Interviewer: What surface does this minibinder cover on its target, a DUF982 domain-containing protein from Phyllobacteriaceae?

The target sequence is MPLKPRQPATAPERIVAVAVRFKGLTVTLPAPARHGDVLHPLHDFTGCVLGGEDQGFLTSTGRFVDRKHAVDIARAAGQIETPRWPPDLYSEDLW

The starting binder is DEKKEIKKILKKLLKQLLDLVEENGGDSELTFRVTFEKTGGHVSFTVTSKKIKATYYDADNNIVKSKEAGVDDIDEIADWFLEIAEEQ

Predicted structure:
Amino acid sequence: MPLKPRQPATAPERIVAVAVRFKGLTVTLPAPARHGDVLHPLHDFTGCVLGGEDQGFLTSTGRFVDRKHAVDIARAAGQIETPRWPPDLYSEDLW
Amino acid sequence: DEKKEIKKILKKLLKQLLDLVEENGGDSELTFRVTFEKTGGHVSFTVTSKKIKATYYDADNNIVKSKEAGVDDIDEIADWFLEIAEEQ
Repeated sequence: MPLKPRQPATAPERIVAVAVRFKGLTVTLPAPARHGDVLHPLHDFTGCVLGGEDQGFLTSTGRFVDRKHAVDIARAAGQIETPRWPPDLYSEDLW
Repeated sequence: DEKKEIKKILKKLLKQLLDLVEENGGDSELTFRVTFEKTGGHVSFTVTSKKIKATYYDADNNIVKSKEAGVDDIDEIADWFLEIAEEQ
């Protein structure tokens, strides 16, 4: 059990939520939500299909990272060893 | 026109998250965020089986406004969000 307080500045960065960017908005969803929960209605109502750079994750420091960069972060934080579908991270790797 | 599309997407997302809350025992809550890329402000939505609370934070992370509604009144939350979004 850790005896010292954990703070964002001293903790390793980690993946904390799925995130999707569209129309000037970033939508961030925690477990157990997945990217499809936004992508499906986005496609259904607008026909929009997002590129990979707009499908990503929120990190513990508040930044958006795409699926490829998220692999590096999640591995460095000990959240995964190998993604199921390289070179990309999917929420299924985490929950 | 774009506002109507965003409203439909937001309402569908909220309904899906309500279903997830129910699937996870009904006592859980989910908090998700919509960030306005142009200004840096955000709205945080907290969804439970009974209610939805939305809180608007400005770019300096100050709480500015909030709205709470029952799960049958998603339109109220969505319309409130669109008012905030229009000011961005």

Designer: A largely hydrophobic patch. The binder's first helix lies against the target's F22, L25, L29 and helix D37 to T46, while its first strand pairs with target G24, T26 and T28. All structures and binding effects here are computed, not measured.

Interviewer: Each round mutates the parent, the best design so far. What does K8W+N24Y+E37L do?

Designer: Predicted affinity is far lower. Binder K8 lay against target F45, N24 grazed target P32, and E37 hydrogen-bonded to target G24 and T26. The mutant has no reliable modelled placement, so the cause is unclear.

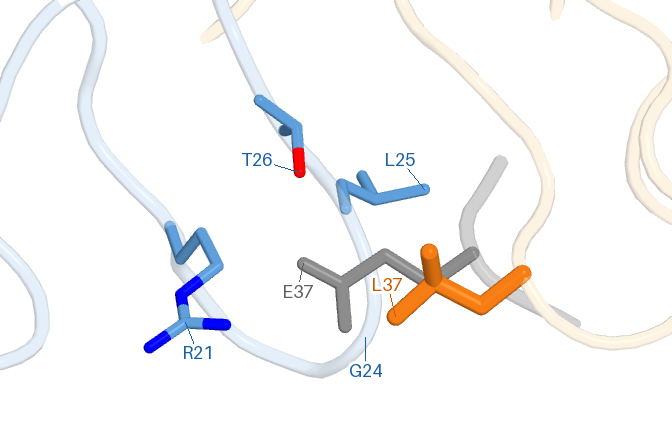
E37L near target R21, G24, L25 and T26, with the old side chain gray, the new one orange and the target blue. Throughout, dashed lines are the polar contacts of just the one model drawn; the text counts only contacts that most of the models share.

Interviewer: And E5A+I6A+L13H?

Designer: It is a much poorer predicted binder, again with an uncertain position. In the parent's helix, E5 forms a salt bridge with target K23, I6 touches target K23 and L25, and L13 meets target L29, D37 and V38. Shrinking two side chains and making another polar plausibly undermines that face.

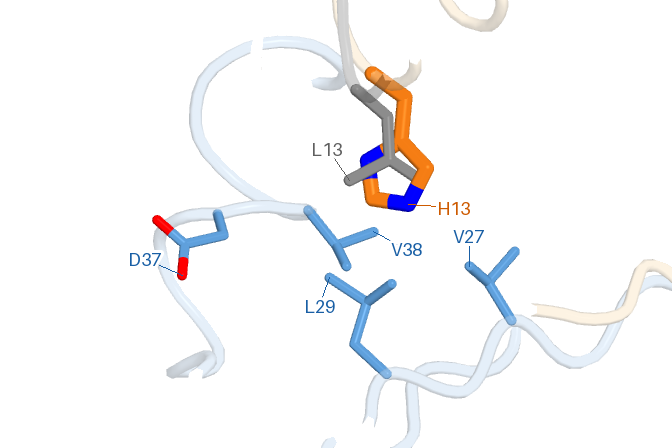
L13H with target V27, L29, D37 and V38.

Interviewer: What about E2L+K8E, early in that helix?

Designer: It is predicted to bind far more weakly. Binder L2 gains fuller contact with target K23, and E8 still meets target F45. However, E5 loses its salt bridge, and I6 and L13 lose target L25 and L29, suggesting a shifted helix.

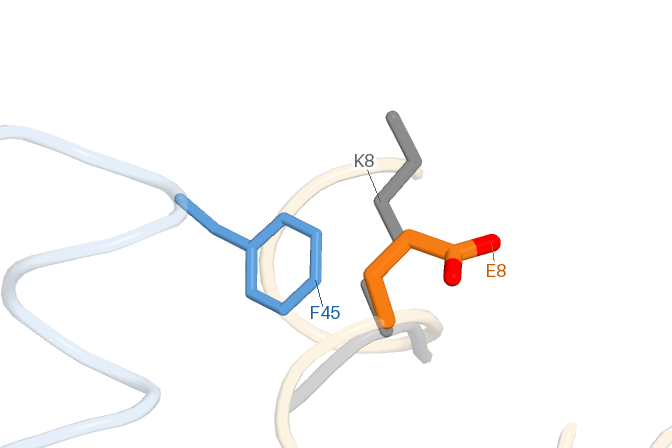
K8E beside target F45.

Interviewer: And E5L alone?

Designer: Predicted affinity is much lower. Leucine touches target F22, K23, F45 and T46, but cannot form the salt bridge. In this parent, the extra packing apparently does not replace a polar side chain.

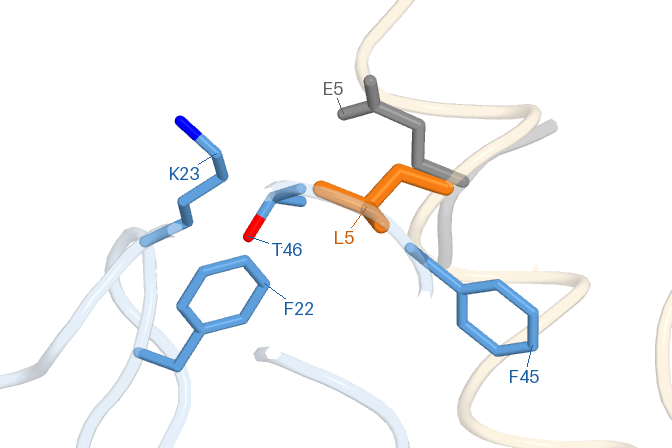
E5L among target F22, K23, F45 and T46.

Interviewer: How does I9M fare?

Designer: It makes a far poorer predicted binder. Binder I9 nestles against target F22, L42 and F45; methionine keeps only L42. Despite gains elsewhere, binder L13 also loses target D37 and V38. A compact, branched side chain may fit better than a long, flexible one.

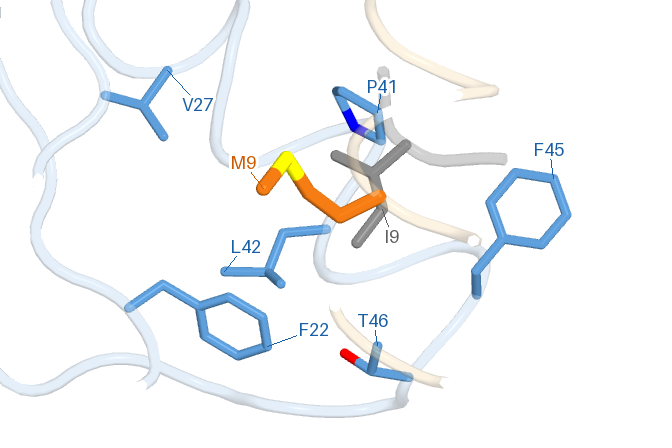
I9M with target F22, V27, P41, L42, F45 and T46.

Interviewer: What happens with I6L+I9P+F32I?

Designer: Predicted binding is much weaker. Binder L6 trades target K23 for F22, P9 trades F22 for P41, and I32 keeps target L29. Binder Q16 loses its hydrogen bond to target D37. Proline could distort the helix, though its effect is not isolated.

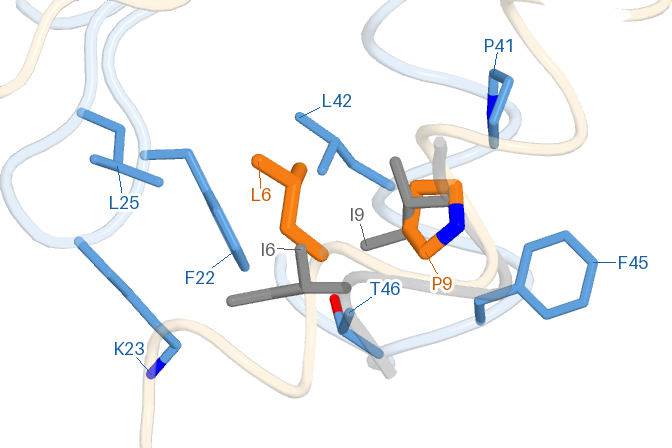
I9P and I6L near target F22, K23, L25, P41, L42, F45 and T46.

Interviewer: And R33K+F36W, on the binder's strand?

Designer: Predicted affinity is lower. Position 33 keeps its backbone pairing with target T28, and W36 still meets target L25. Binder I6 and E37 both lose L25, so tryptophan may crowd its neighbours.

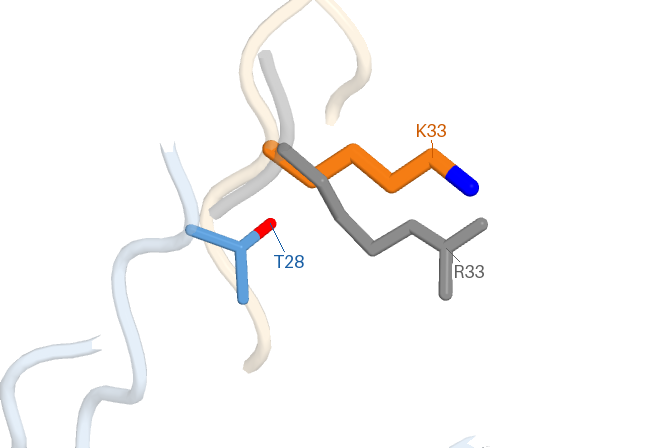
R33K beside target T28.

Interviewer: What comes of I9G+L30F+E37D?

Designer: A much poorer predicted binder. Glycine gives up position 9's hydrophobic packing, binder F30 loses leucine's faint contact with target P30 to P32, and binder L13 loses its partners. The aspartate keeps glutamate's contacts, so removing I9's side chain seems the likelier cause.

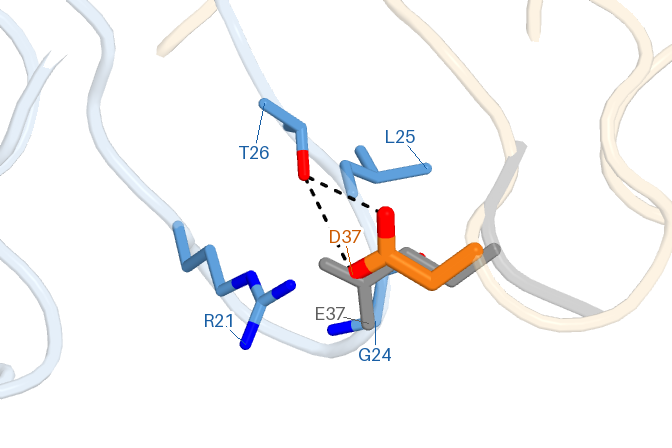
E37D with target R21, G24, L25 and T26.

Interviewer: How about E5S+F36L?

Designer: This pair is predicted to bind far more weakly. Serine loses the salt bridge and only brushes target F45 and T46, while leucine hardly reaches target L25, where phenylalanine rested. Both may be too small here.

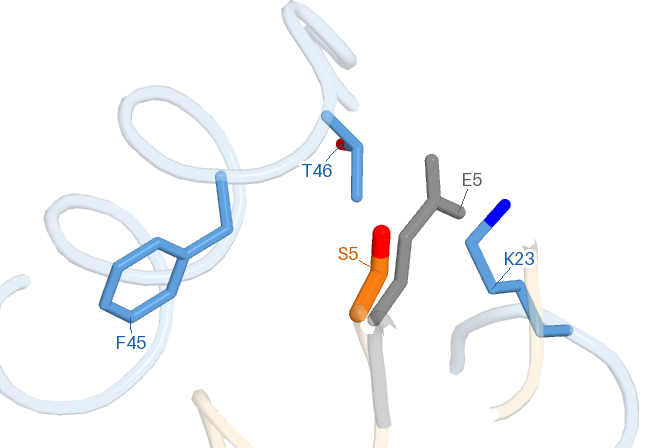
E5S near target K23, F45 and T46.

Interviewer: And R33Q+E37F?

Designer: Predicted affinity is far lower, with no dependable model of the complex. Both original residues pair with the target's strand. Phenylalanine, like leucine earlier, cannot make side-chain hydrogen bonds at position 37, but neither is tested alone.

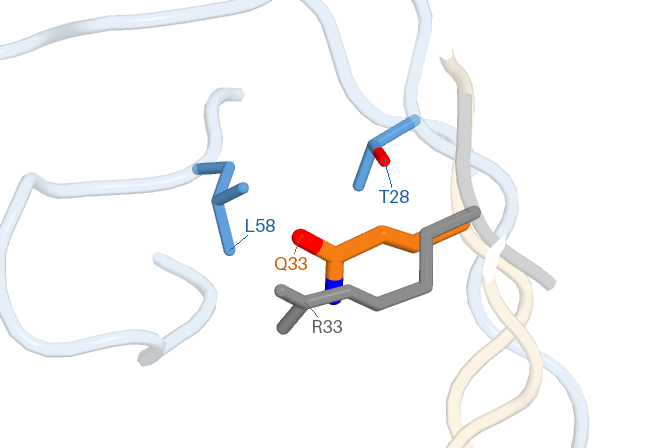
R33Q near target T28 and L58.

Interviewer: What does V34I do?

Designer: It is a better predicted binder and becomes the parent. Like valine, isoleucine touches target L25 and V27, and binder I9 now reaches target P41. The extra carbon probably fills space while keeping the branched shape that suits a strand.

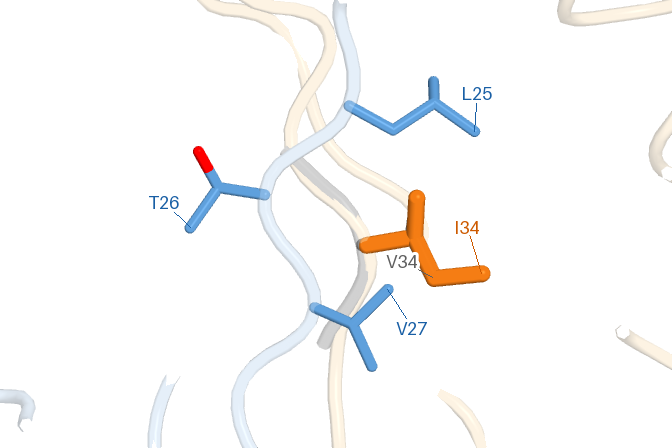
V34I against target L25, T26 and V27.

Interviewer: And E37N?

Designer: Predicted affinity is higher, so it is carried forward. In the loop after the binder's strand, asparagine keeps the contacts with target G24, L25 and T26 and adds a hydrogen bond to G24's backbone. Its amide can donate hydrogen bonds, unlike a carboxylate, which may explain the gain.

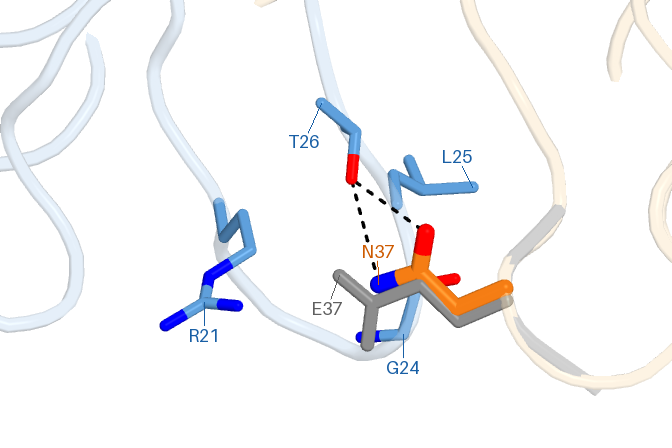
E37N with target R21, G24, L25 and T26.

Interviewer: What about R33I+T35I?

Designer: It is predicted to bind more tightly, and both mutations stay. Backbone pairing with target T28 and T26 persists, and both isoleucines now touch target L3. Binder H42 and S44 hydrogen-bond to target M1's backbone, though I6 loses target K23. Together, the isoleucines seem to offer a hydrophobic platform for the target's N-terminal tail.

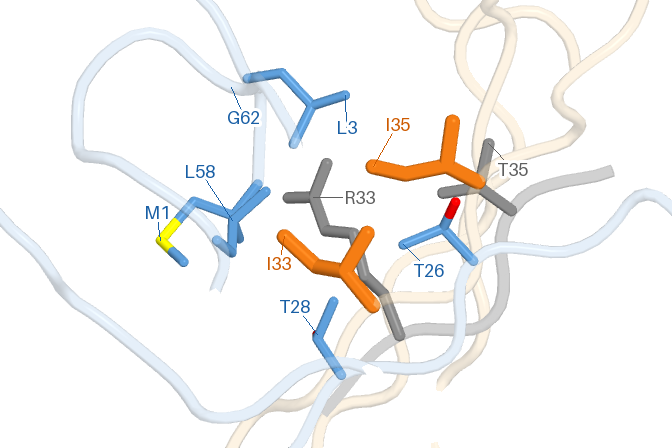
R33I and T35I with target M1, L3, T26, T28, L58 and G62.

Interviewer: How does E5R+I9V compare?

Designer: Predicted affinity is about the same, so the parent stands. Arginine adds target F45 to its T46 contact, and valine keeps target L42 and F45 while swapping F22 for P41. E5 has no salt bridge in this parent, which may be why reversing its charge is tolerated.

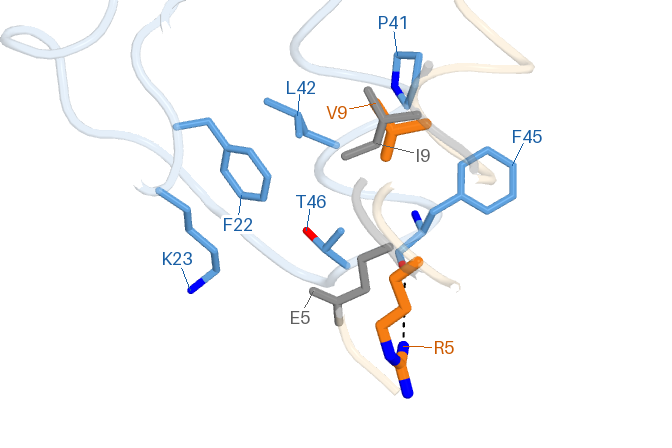
I9V and E5R among target F22, K23, P41, L42, F45 and T46.

Interviewer: And K8N+Q16T+L17V?

Designer: This is a better predicted binder and the new parent. Binder N8 keeps target F45, T16 settles against target D37, which glutamine by now only grazed, and V17 still skims target L29. Binder L13, L20 and L30 gain target L29, A33 and P30, while I6 and K12 lose L25 and F45. Smaller side chains may reseat the helix, but no single mutation can be credited.

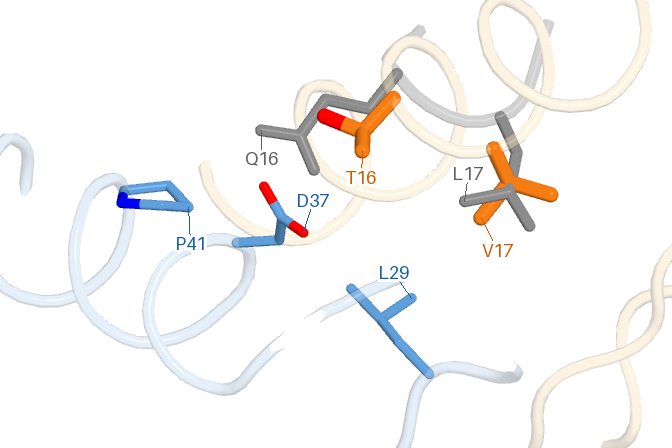
Q16T and L17V near target L29, D37 and P41.

Interviewer: What about I9V alone?

Designer: Predicted affinity is essentially unchanged, and I9 stays. Valine again trades target F22 for P41 while holding L42 and F45, so a smaller branched residue appears sufficient.

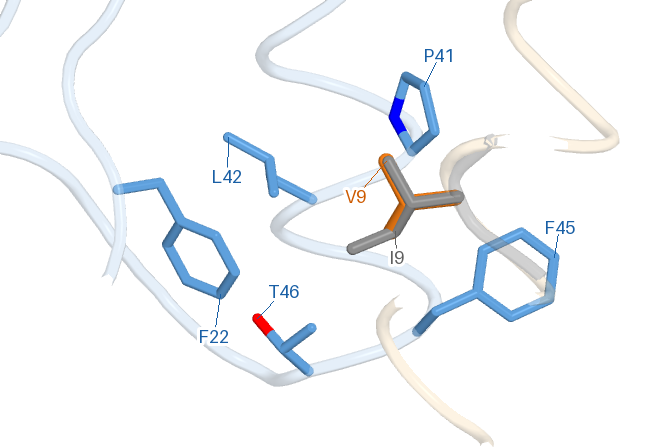
I9V with target F22, P41, L42, F45 and T46.

Interviewer: Which design is best overall?

Designer: The one carrying K8N+Q16T+L17V+R33I+V34I+T35I+E37N. It is predicted to bind far more tightly than the start, with a confidently modelled interface.

Its sequence is DEKKEIKNILKKLLKTVLDLVEENGGDSELTFIIIFNKTGGHVSFTVTSKKIKATYYDADNNIVKSKEAGVDDIDEIADWFLEIAEEQ

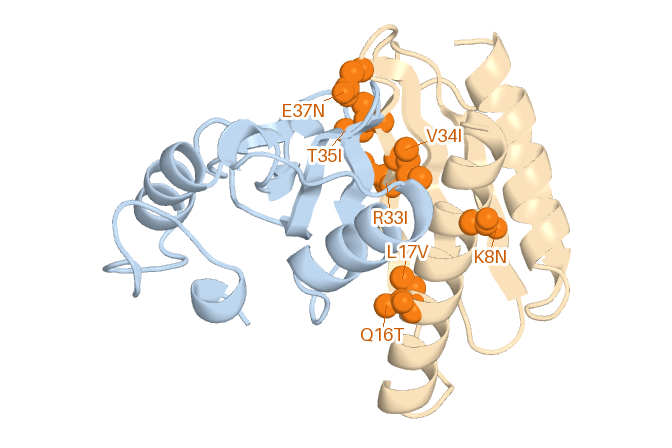
The final complex, with the target pale blue, the binder pale orange and the changed side chains as orange spheres.

Interviewer: So what does this target want from a binder?

Designer: On the binder's helix, the predictions favor isoleucine or valine at 9 against target L42 and F45, with L13 retained over target L29 and V38. They also favor smaller residues at 8, 16 and 17 as a group.

On the strand, they favor backbone pairing with the target, isoleucine at 34 against target L25 and V27, and isoleucines at 33 and 35 against target L3. F36 remains on target L25, and asparagine at 37 supplies hydrogen bonds to target G24 and T26.

They argue against methionine at 9, and against leucine at 5 where it replaces the salt bridge. Proline or glycine at 9, histidine at 13, replacements for F36 and hydrophobic residues at 37 also look risky, though that evidence comes only from combined mutations.